# Side-chain swaps in a minibinder against a MarR-family regulator

The target is a MarR-family DNA-binding transcriptional regulator from Cytophagales.

Target sequence: MEMQLVNEYHRLIKNLHMTDGYIFNYFGQKLAPFDLSVQQYITLRRLSEVYPSSLTAGELKEKMTDVNSDMTRLTDRLVAKNLIVREVDPQNRRRVNLRLTEESYRFVETVAIEFKNFESIVSHLTDDEVRTMNTLLEKIRNR

Starting binder: MEEFFREYLEFIREELPDYFEEFKEYLEENDGGNVDDFIRALEEVLRDVDIDDDDARYMFRKFLNFFKLLRAIQSR

The two are predicted to dock like this:
């Protein structure tokens, strides 16, 4: 009896992990028409928050807050697409500054407008189900 | 194969279809029924498959990190 309750708690943790994966892929499908991955879009969003200024690679990585991200690979791909520019700090050659181009800043704003209502992934849930899940997820985080 | 791992295999089939057959091939080389087999298959896909899709690469790394955590918790 107690063992089965522990097993259901384990199952909850697994379901949270898998559900996060399904949501991530859903956004990937929605970003595909823009020729952006989810990780690329998030990276551009973080840079747009400081535009026209720049972030170092370390600052950008901290804003991503996701240990699963391959930041070097992501930034290399974005440079290759001409969406960001990489500049060495003239006063510290080990420091790399990353910034959006003017064109890419406007592009990111366009994509953001198209995706303001991303709740469609959960729109098949009732309002009561959504409210209950929010309450329970916040309770897990001790809120 | 335990039901827990079957669910993750099904996720990869449904959500990462371009990489599913390669993952399955690596998984079946080792019976495919436990956390160690899944970790090896995930490592082999990330190492040996040229994953050009940033999102797919992220998802495989996410699963690898989670299964490594599970193994660490269960080890003695």
């Amino acid at each position: 009896m107690e063992m089965q309750l522990v097993n259901e708690y384990h199952r909850l943790i697994k379901n949270l992990h898998m559900t996060d994966g399904y949501i991530f892929n859903y956004f990937g499908q929605k970003l595909a028409p823009f020729d952006l991955s989810v990780q690329q879009y998030i990276t551009l969003r973080r840079l747009s928050e400081v535009y026209p200024s720049s972030l170092t690679a370390g600052e950008l990585k901290e804003k991503m807050t996701d240990v699963n991200s391959d930041m070097t690979r992501l930034t290399d791909r974005l440079v290759a697409k001409n969406l960001i520019v990489r500049e060495v700090d003239p006063q510290n050659r080990r420091r790399v500054n990353l910034r959006l181009t003017e064109e890419s800043y406007r592009f990111v704003e366009t994509v953001a407008i198209e995706f303001k209502n991303f709740e469609s992934i959960v729109s098949h849930l009732t309002d009561d189900e959504v409210r209950t899940m929010n309450t329970l997820l916040e309770k897990i985080r001790n809120r | 194969m335990e039901e827990f791992f079957r669910e993750y295999l099904e996720f990869i089939r449904e959500e990462l279809p371009d990489y599913f057959e390669e993952f399955k091939e690596y998984l079946e080389e080792n019976d495919g029924g436990n956390v160690d087999d899944f970790i090896r298959a995930l490592e082999e896909v990330l190492r040996d498959v040229d994953i050009d899709d940033d999102d797919a690469r992220y998802m495989f790394r996410k699963f690898l990190n989670f299964f490594k955590l599970l193994r660490a918790i269960q080890s003695r």

All structures and binding outcomes here are computed predictions, with no affinity measurements behind them.

## 1. D55→E/R61→H/K62→D

In the starting template, binder D55 lies against target F24, S37 and V38 and hydrogen-bonds to the V38 and Q39 backbone. Binder R61 and K62 form salt bridges with target D70 and D20, respectively, and K62 hydrogen-bonds to target H17. Predicted affinity falls sharply, and no reliable binding mode emerges. An acid at 62 may repel target D20, though no swap is isolated.

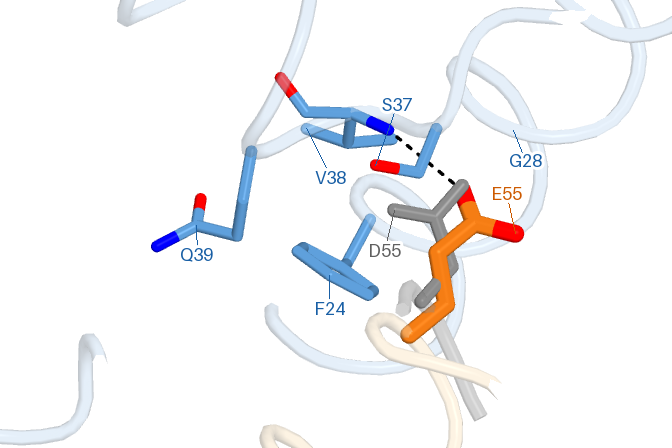
D55→E beside target F24, S37, V38 and Q39, with the old side chain gray, the new one orange and target residues blue. Only one of the repeated predictions is pictured each time, with dashes for its possible hydrogen bonds; some don't hold up in repeat predictions, and the text doesn't count them.

## 2. E14→K/K62→S

Binder E14 only grazes target Y22, while K62 engages target H17 and D20. Predicted affinity falls for this mutant. Serine still hydrogen-bonds to H17 but loses D20, so the missing salt bridge is a plausible cause.

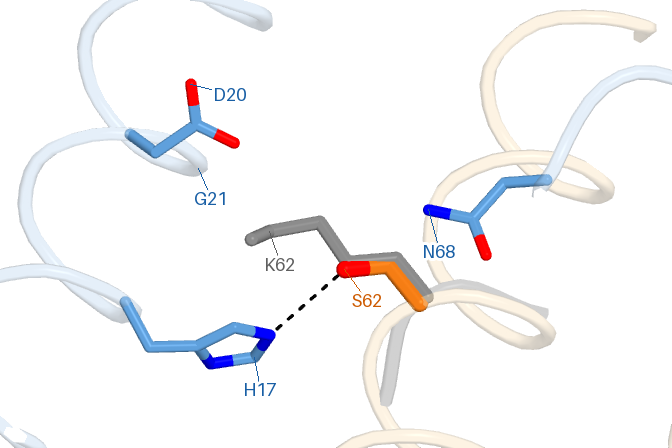
K62→S near target H17 and D20.

## 3. F11→I/D52→N

Binder F11 rests on target M18, G21 and Y22, and loop residue D52 pairs with target R77. The result is a steep fall in predicted affinity. The mutant cannot be placed with confidence, leaving no contacts to show which swap matters.

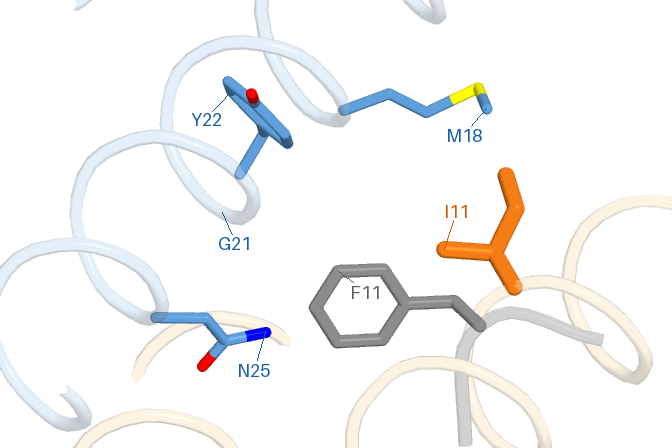
F11→I by target M18, G21 and Y22.

## 4. F4→W/E15→Y/N65→R

In the binder's first helix, F4 touches target K14, and E15 meets target Y22 and N25. In its fourth, N65 hydrogen-bonds to target N68. Predicted affinity rises, and this mutant becomes the template.

W4 retains the K14 contact, Y15 packs against Y22 and N25, and R65 keeps the N68 bond while reaching target V67. The larger side chains may bury more surface, but none can be credited alone.

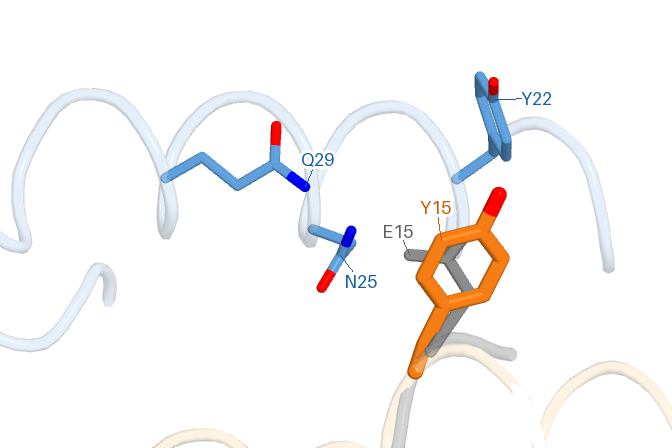
E15→Y alongside target Y22 and N25.

## 5. M59→L/R61→E/R65→S

Binder M59 covers target G21 and F24, R61 pairs with target D70, and R65 contacts target V67 and N68. Predicted affinity is about unchanged, and the template stays. L59 keeps only F24, E61 brushes N68, and S65 has no lasting contact. This suggests that neither arginine is essential.

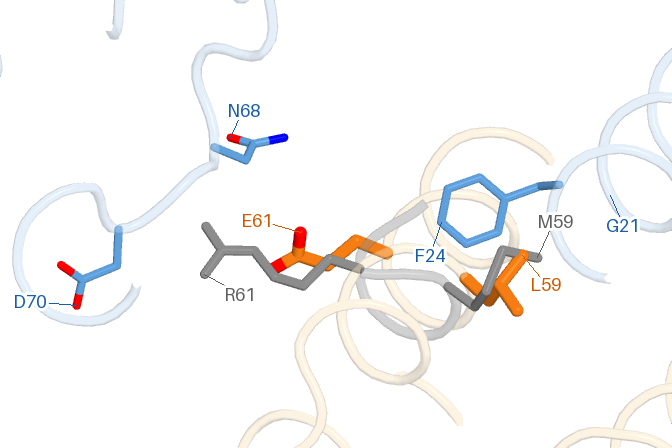
M59→L/R61→E with target G21, F24, N68 and D70.

## 6. D55→L/R65→W

Binder D55 bonds to the target backbone at V38 and Q39, while R65 meets target V67 and N68. Predicted affinity drops heavily, with no dependable model of the complex. Leucine's side chain cannot accept hydrogen bonds, a likely cost, although the bulky tryptophan may contribute.

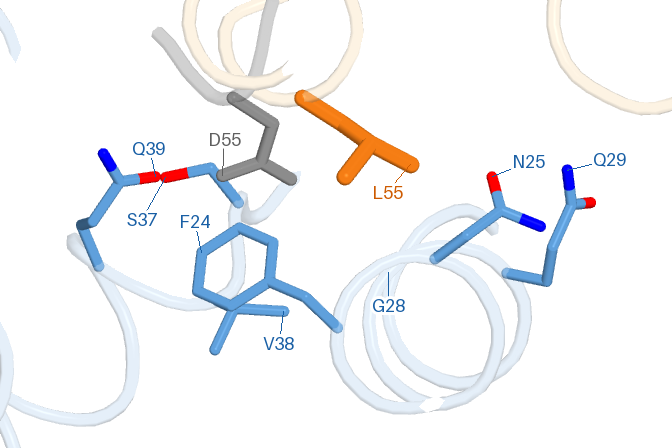
D55→L near target F24, S37, V38 and Q39.

## 7. D55→Q

This swap alters only binder D55, the partner of target F24, S37, V38 and Q39. Predicted affinity falls sharply. Glutamine bonds to the F24 and V38 backbone but gives up S37 and Q39. Its extra length may fit the site poorly; the swap also removes a charge.

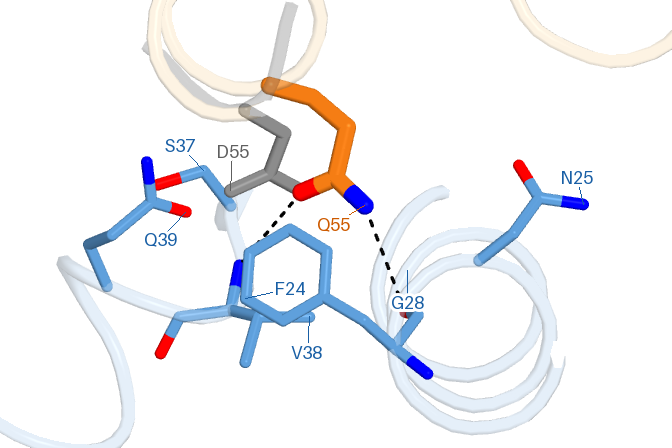
D55→Q among target F24, S37, V38 and Q39.

## 8. I51→V/D52→F/D55→E

The binder's I51 backbone bonds to target R73, D52 pairs with target R77, and D55 holds the target's V38 and Q39 backbone. A large fall in predicted affinity follows, and the binding mode is uncertain. Glutamate preserves the charge at 55, hinting that geometry matters there, but the loop swaps cloud that inference.

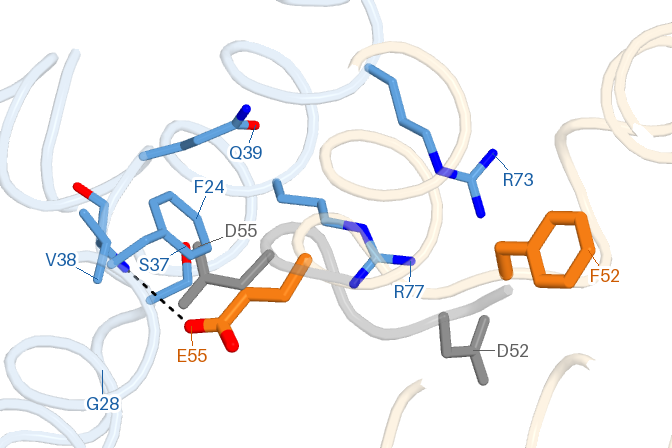
D52→F/D55→E with target V38, Q39, R73 and R77.

## 9. E7→V/Y8→Q

Binder E7 forms a salt bridge with target K14, while Y8 lies across target K14, H17 and M18 and hydrogen-bonds to H17. Predicted affinity falls. V7 merely skims M18, and Q8 keeps an H17 bond without the packing. Polar contact alone probably cannot replace the ring, though the salt bridge is lost too.

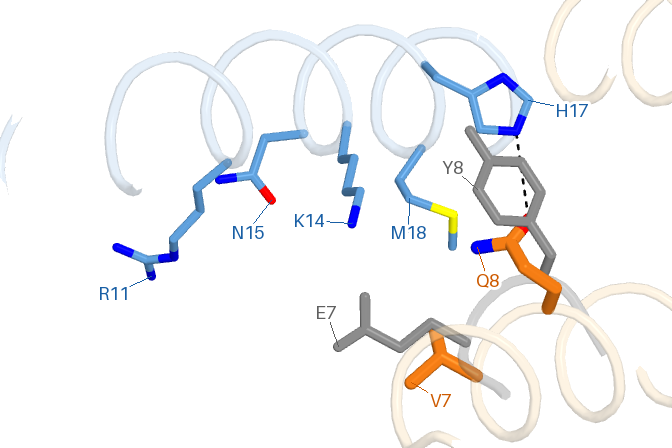
E7→V/Y8→Q beside target K14, H17 and M18.

## 10. K62→Y

Binder K62 hydrogen-bonds to target H17 and pairs its charge with target D20. With tyrosine there, predicted affinity falls. The new side chain touches both residues and hydrogen-bonds to D20, but the salt bridge and H17 bonds disappear. As the aspartate and serine mutants also suggest, a long, positive side chain seems to suit this spot.

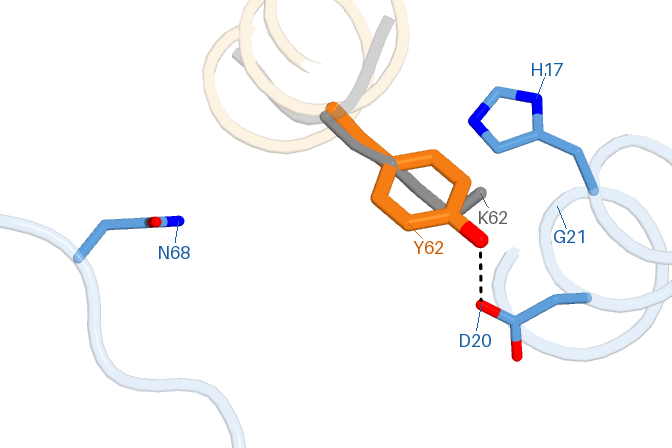
K62→Y next to target H17 and D20.

## 11. F66→Q

Binder F66, in the fourth helix, sits against target I13 and H17. Predicted affinity falls steeply. Glutamine gains a hydrogen bond to H17 but loses I13, and binder Y8 and Y15 shed contacts as well. The ring probably supplies hydrophobic packing that also helps seat the first helix.

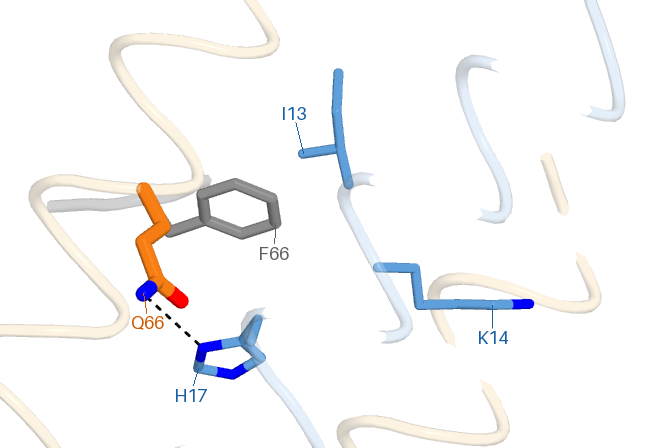
F66→Q by target I13, K14 and H17.

## 12. F11→L

Binder F11 spans target M18, G21 and Y22. The swap lowers predicted affinity, and leucine retains only M18. A broad ring likely fills the space over glycine better than a smaller branched chain, consistent with the isoleucine mutant.

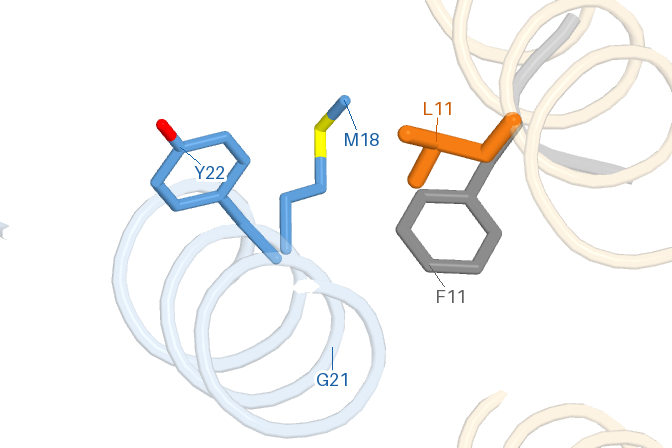
F11→L near target M18, G21 and Y22.

## 13. F5→L

Binder F5, in the first helix, has no persistent target contact. Predicted affinity rises, making this mutant the template. L5 also stays off the target, and binder E7 and Y8 lose contacts with target K14. The contacts do not explain the gain.

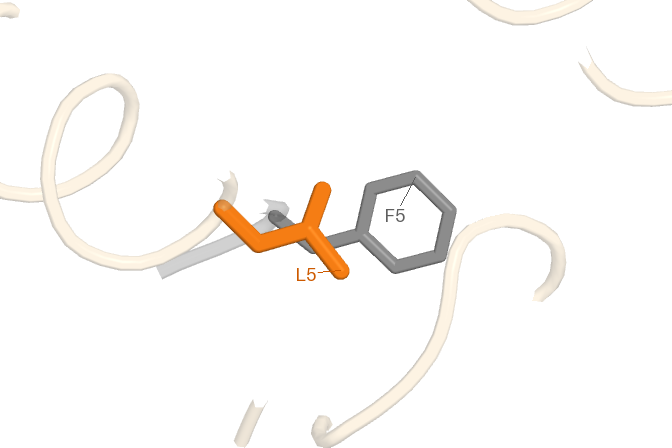
F5→L, with no target residue near enough to draw.

## 14. Y15→S/D52→Y/D55→H

Binder Y15 touches target Y22 and N25, D52 pairs with target R73 and R77, and D55 bonds to target V38 and Q39. Together the swaps reduce predicted affinity. S15 hardly reaches N25, Y52 leans on R77, and H55 contacts target F24 and N25 without the backbone bonds. Losing those bonds or the ring at 15 could account for the fall.

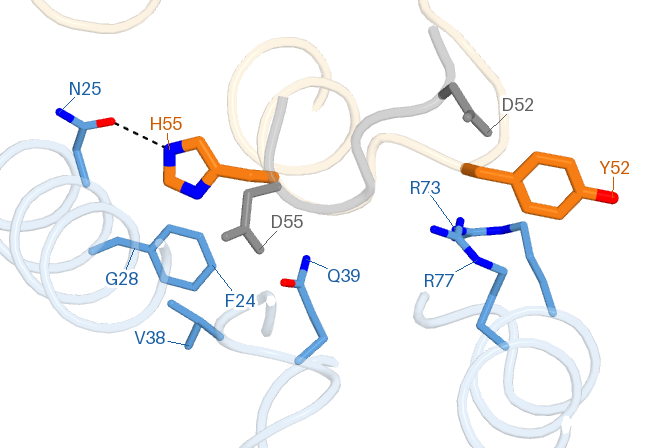
D52→Y/D55→H with target F24, N25, R73 and R77.

## 15. D52→L/D55→N

Binder D52 forms salt bridges with target R73 and R77, and D55 nestles among target F24, S37, V38 and Q39. Predicted affinity rises, and both swaps enter the template.

L52 only grazes R73, while N55 keeps F24, S37 and the V38 backbone bond. Binder D54 gains a hydrogen bond to target S37, and Y8 gains one to the target's K14 backbone. Neither swap is isolated, but neither charge appears necessary. Asparagine matches aspartate's length, so a short polar side chain is probably what position 55 needs.

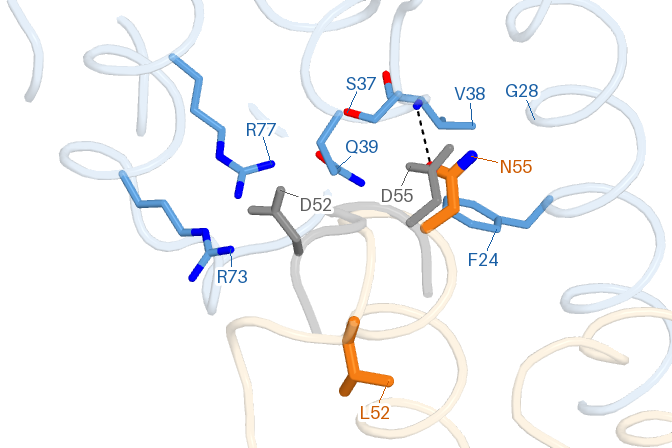
D52→L/D55→N beside target F24, S37, V38 and R73.

## 16. V49→W/D54→H

Binder loop residue V49 brushes target R73. Binder D54 hydrogen-bonds to target S37 and Q40 and pairs with target R73 and R77. Predicted affinity falls a long way. W49 finds no stable partner, and H54 merely rests on S37. Loss of the aspartate's polar network is the likeliest cause, though the swaps are not separated.

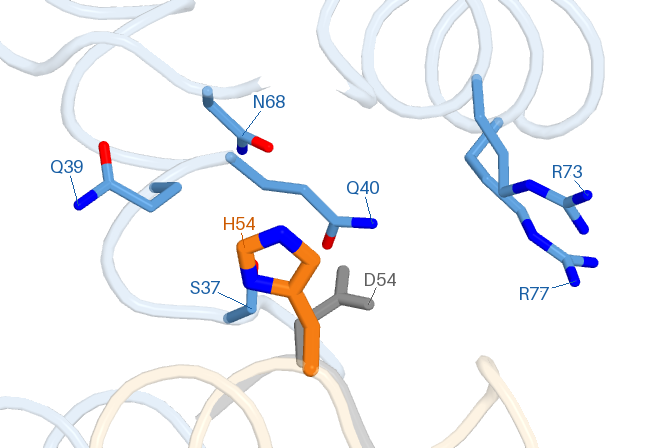
D54→H among target S37, Q40, R73 and R77.

## 17. E7→Q/F66→M/L70→I

Binder E7 lightly contacts target R11, N15 and M18, F66 covers target I13, K14 and H17, and L70 skims K14. This mutant shows a sharp fall in predicted affinity. Q7 grazes M18, M66 keeps I13 and H17, and I70 takes over packing against K14, whose backbone loses its bond with binder Y8. Removing the ring at 66 may be responsible, as with glutamine, but the other swaps could share the cost.

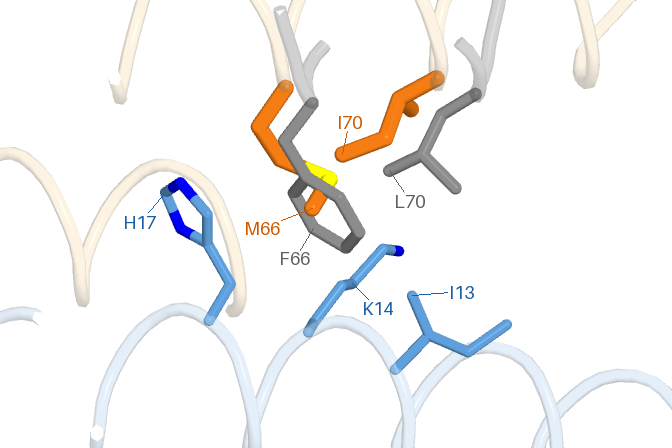
F66→M/L70→I near target I13, K14 and H17.

## The final design and what the predictions favor

Mutant 15 is the best overall, with predicted affinity far above the start. It carries F4→W/F5→L/E15→Y/D52→L/D55→N/N65→R.

Final binder: MEEWLREYLEFIREYLPDYFEEFKEYLEENDGGNVDDFIRALEEVLRDVDILDDNARYMFRKFLRFFKLLRAIQSR

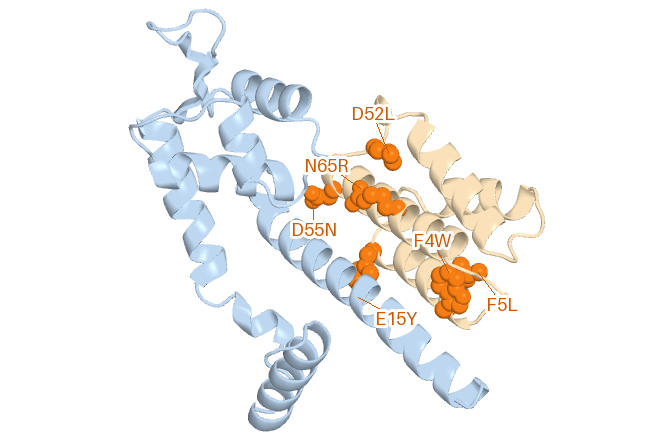
The final complex, with the target pale blue, the binder pale orange and side chains that differ from the start as orange spheres.

The predictions favor aromatic side chains along the target helix from I13 to N25, supplied by binder W4, Y8, F11, Y15 and F66. The evidence is clearest at 11 and 66, where single swaps remove the ring. Binder Y58 and F63 also pack here but are untested.

Among the binder's polar positions, they favor aspartate at 54 for target S37, Q40, R73 and R77, a short hydrogen-bonding residue at 55 for the target's V38 backbone, and lysine at 62 for target H17 and D20. Charges at binder 52, 61 and 65 appear dispensable. The predictions weigh against longer or nonpolar side chains at 55, removing the charge at 54 or 62, and replacing the rings at 8, 11 or 66 with nonaromatic residues.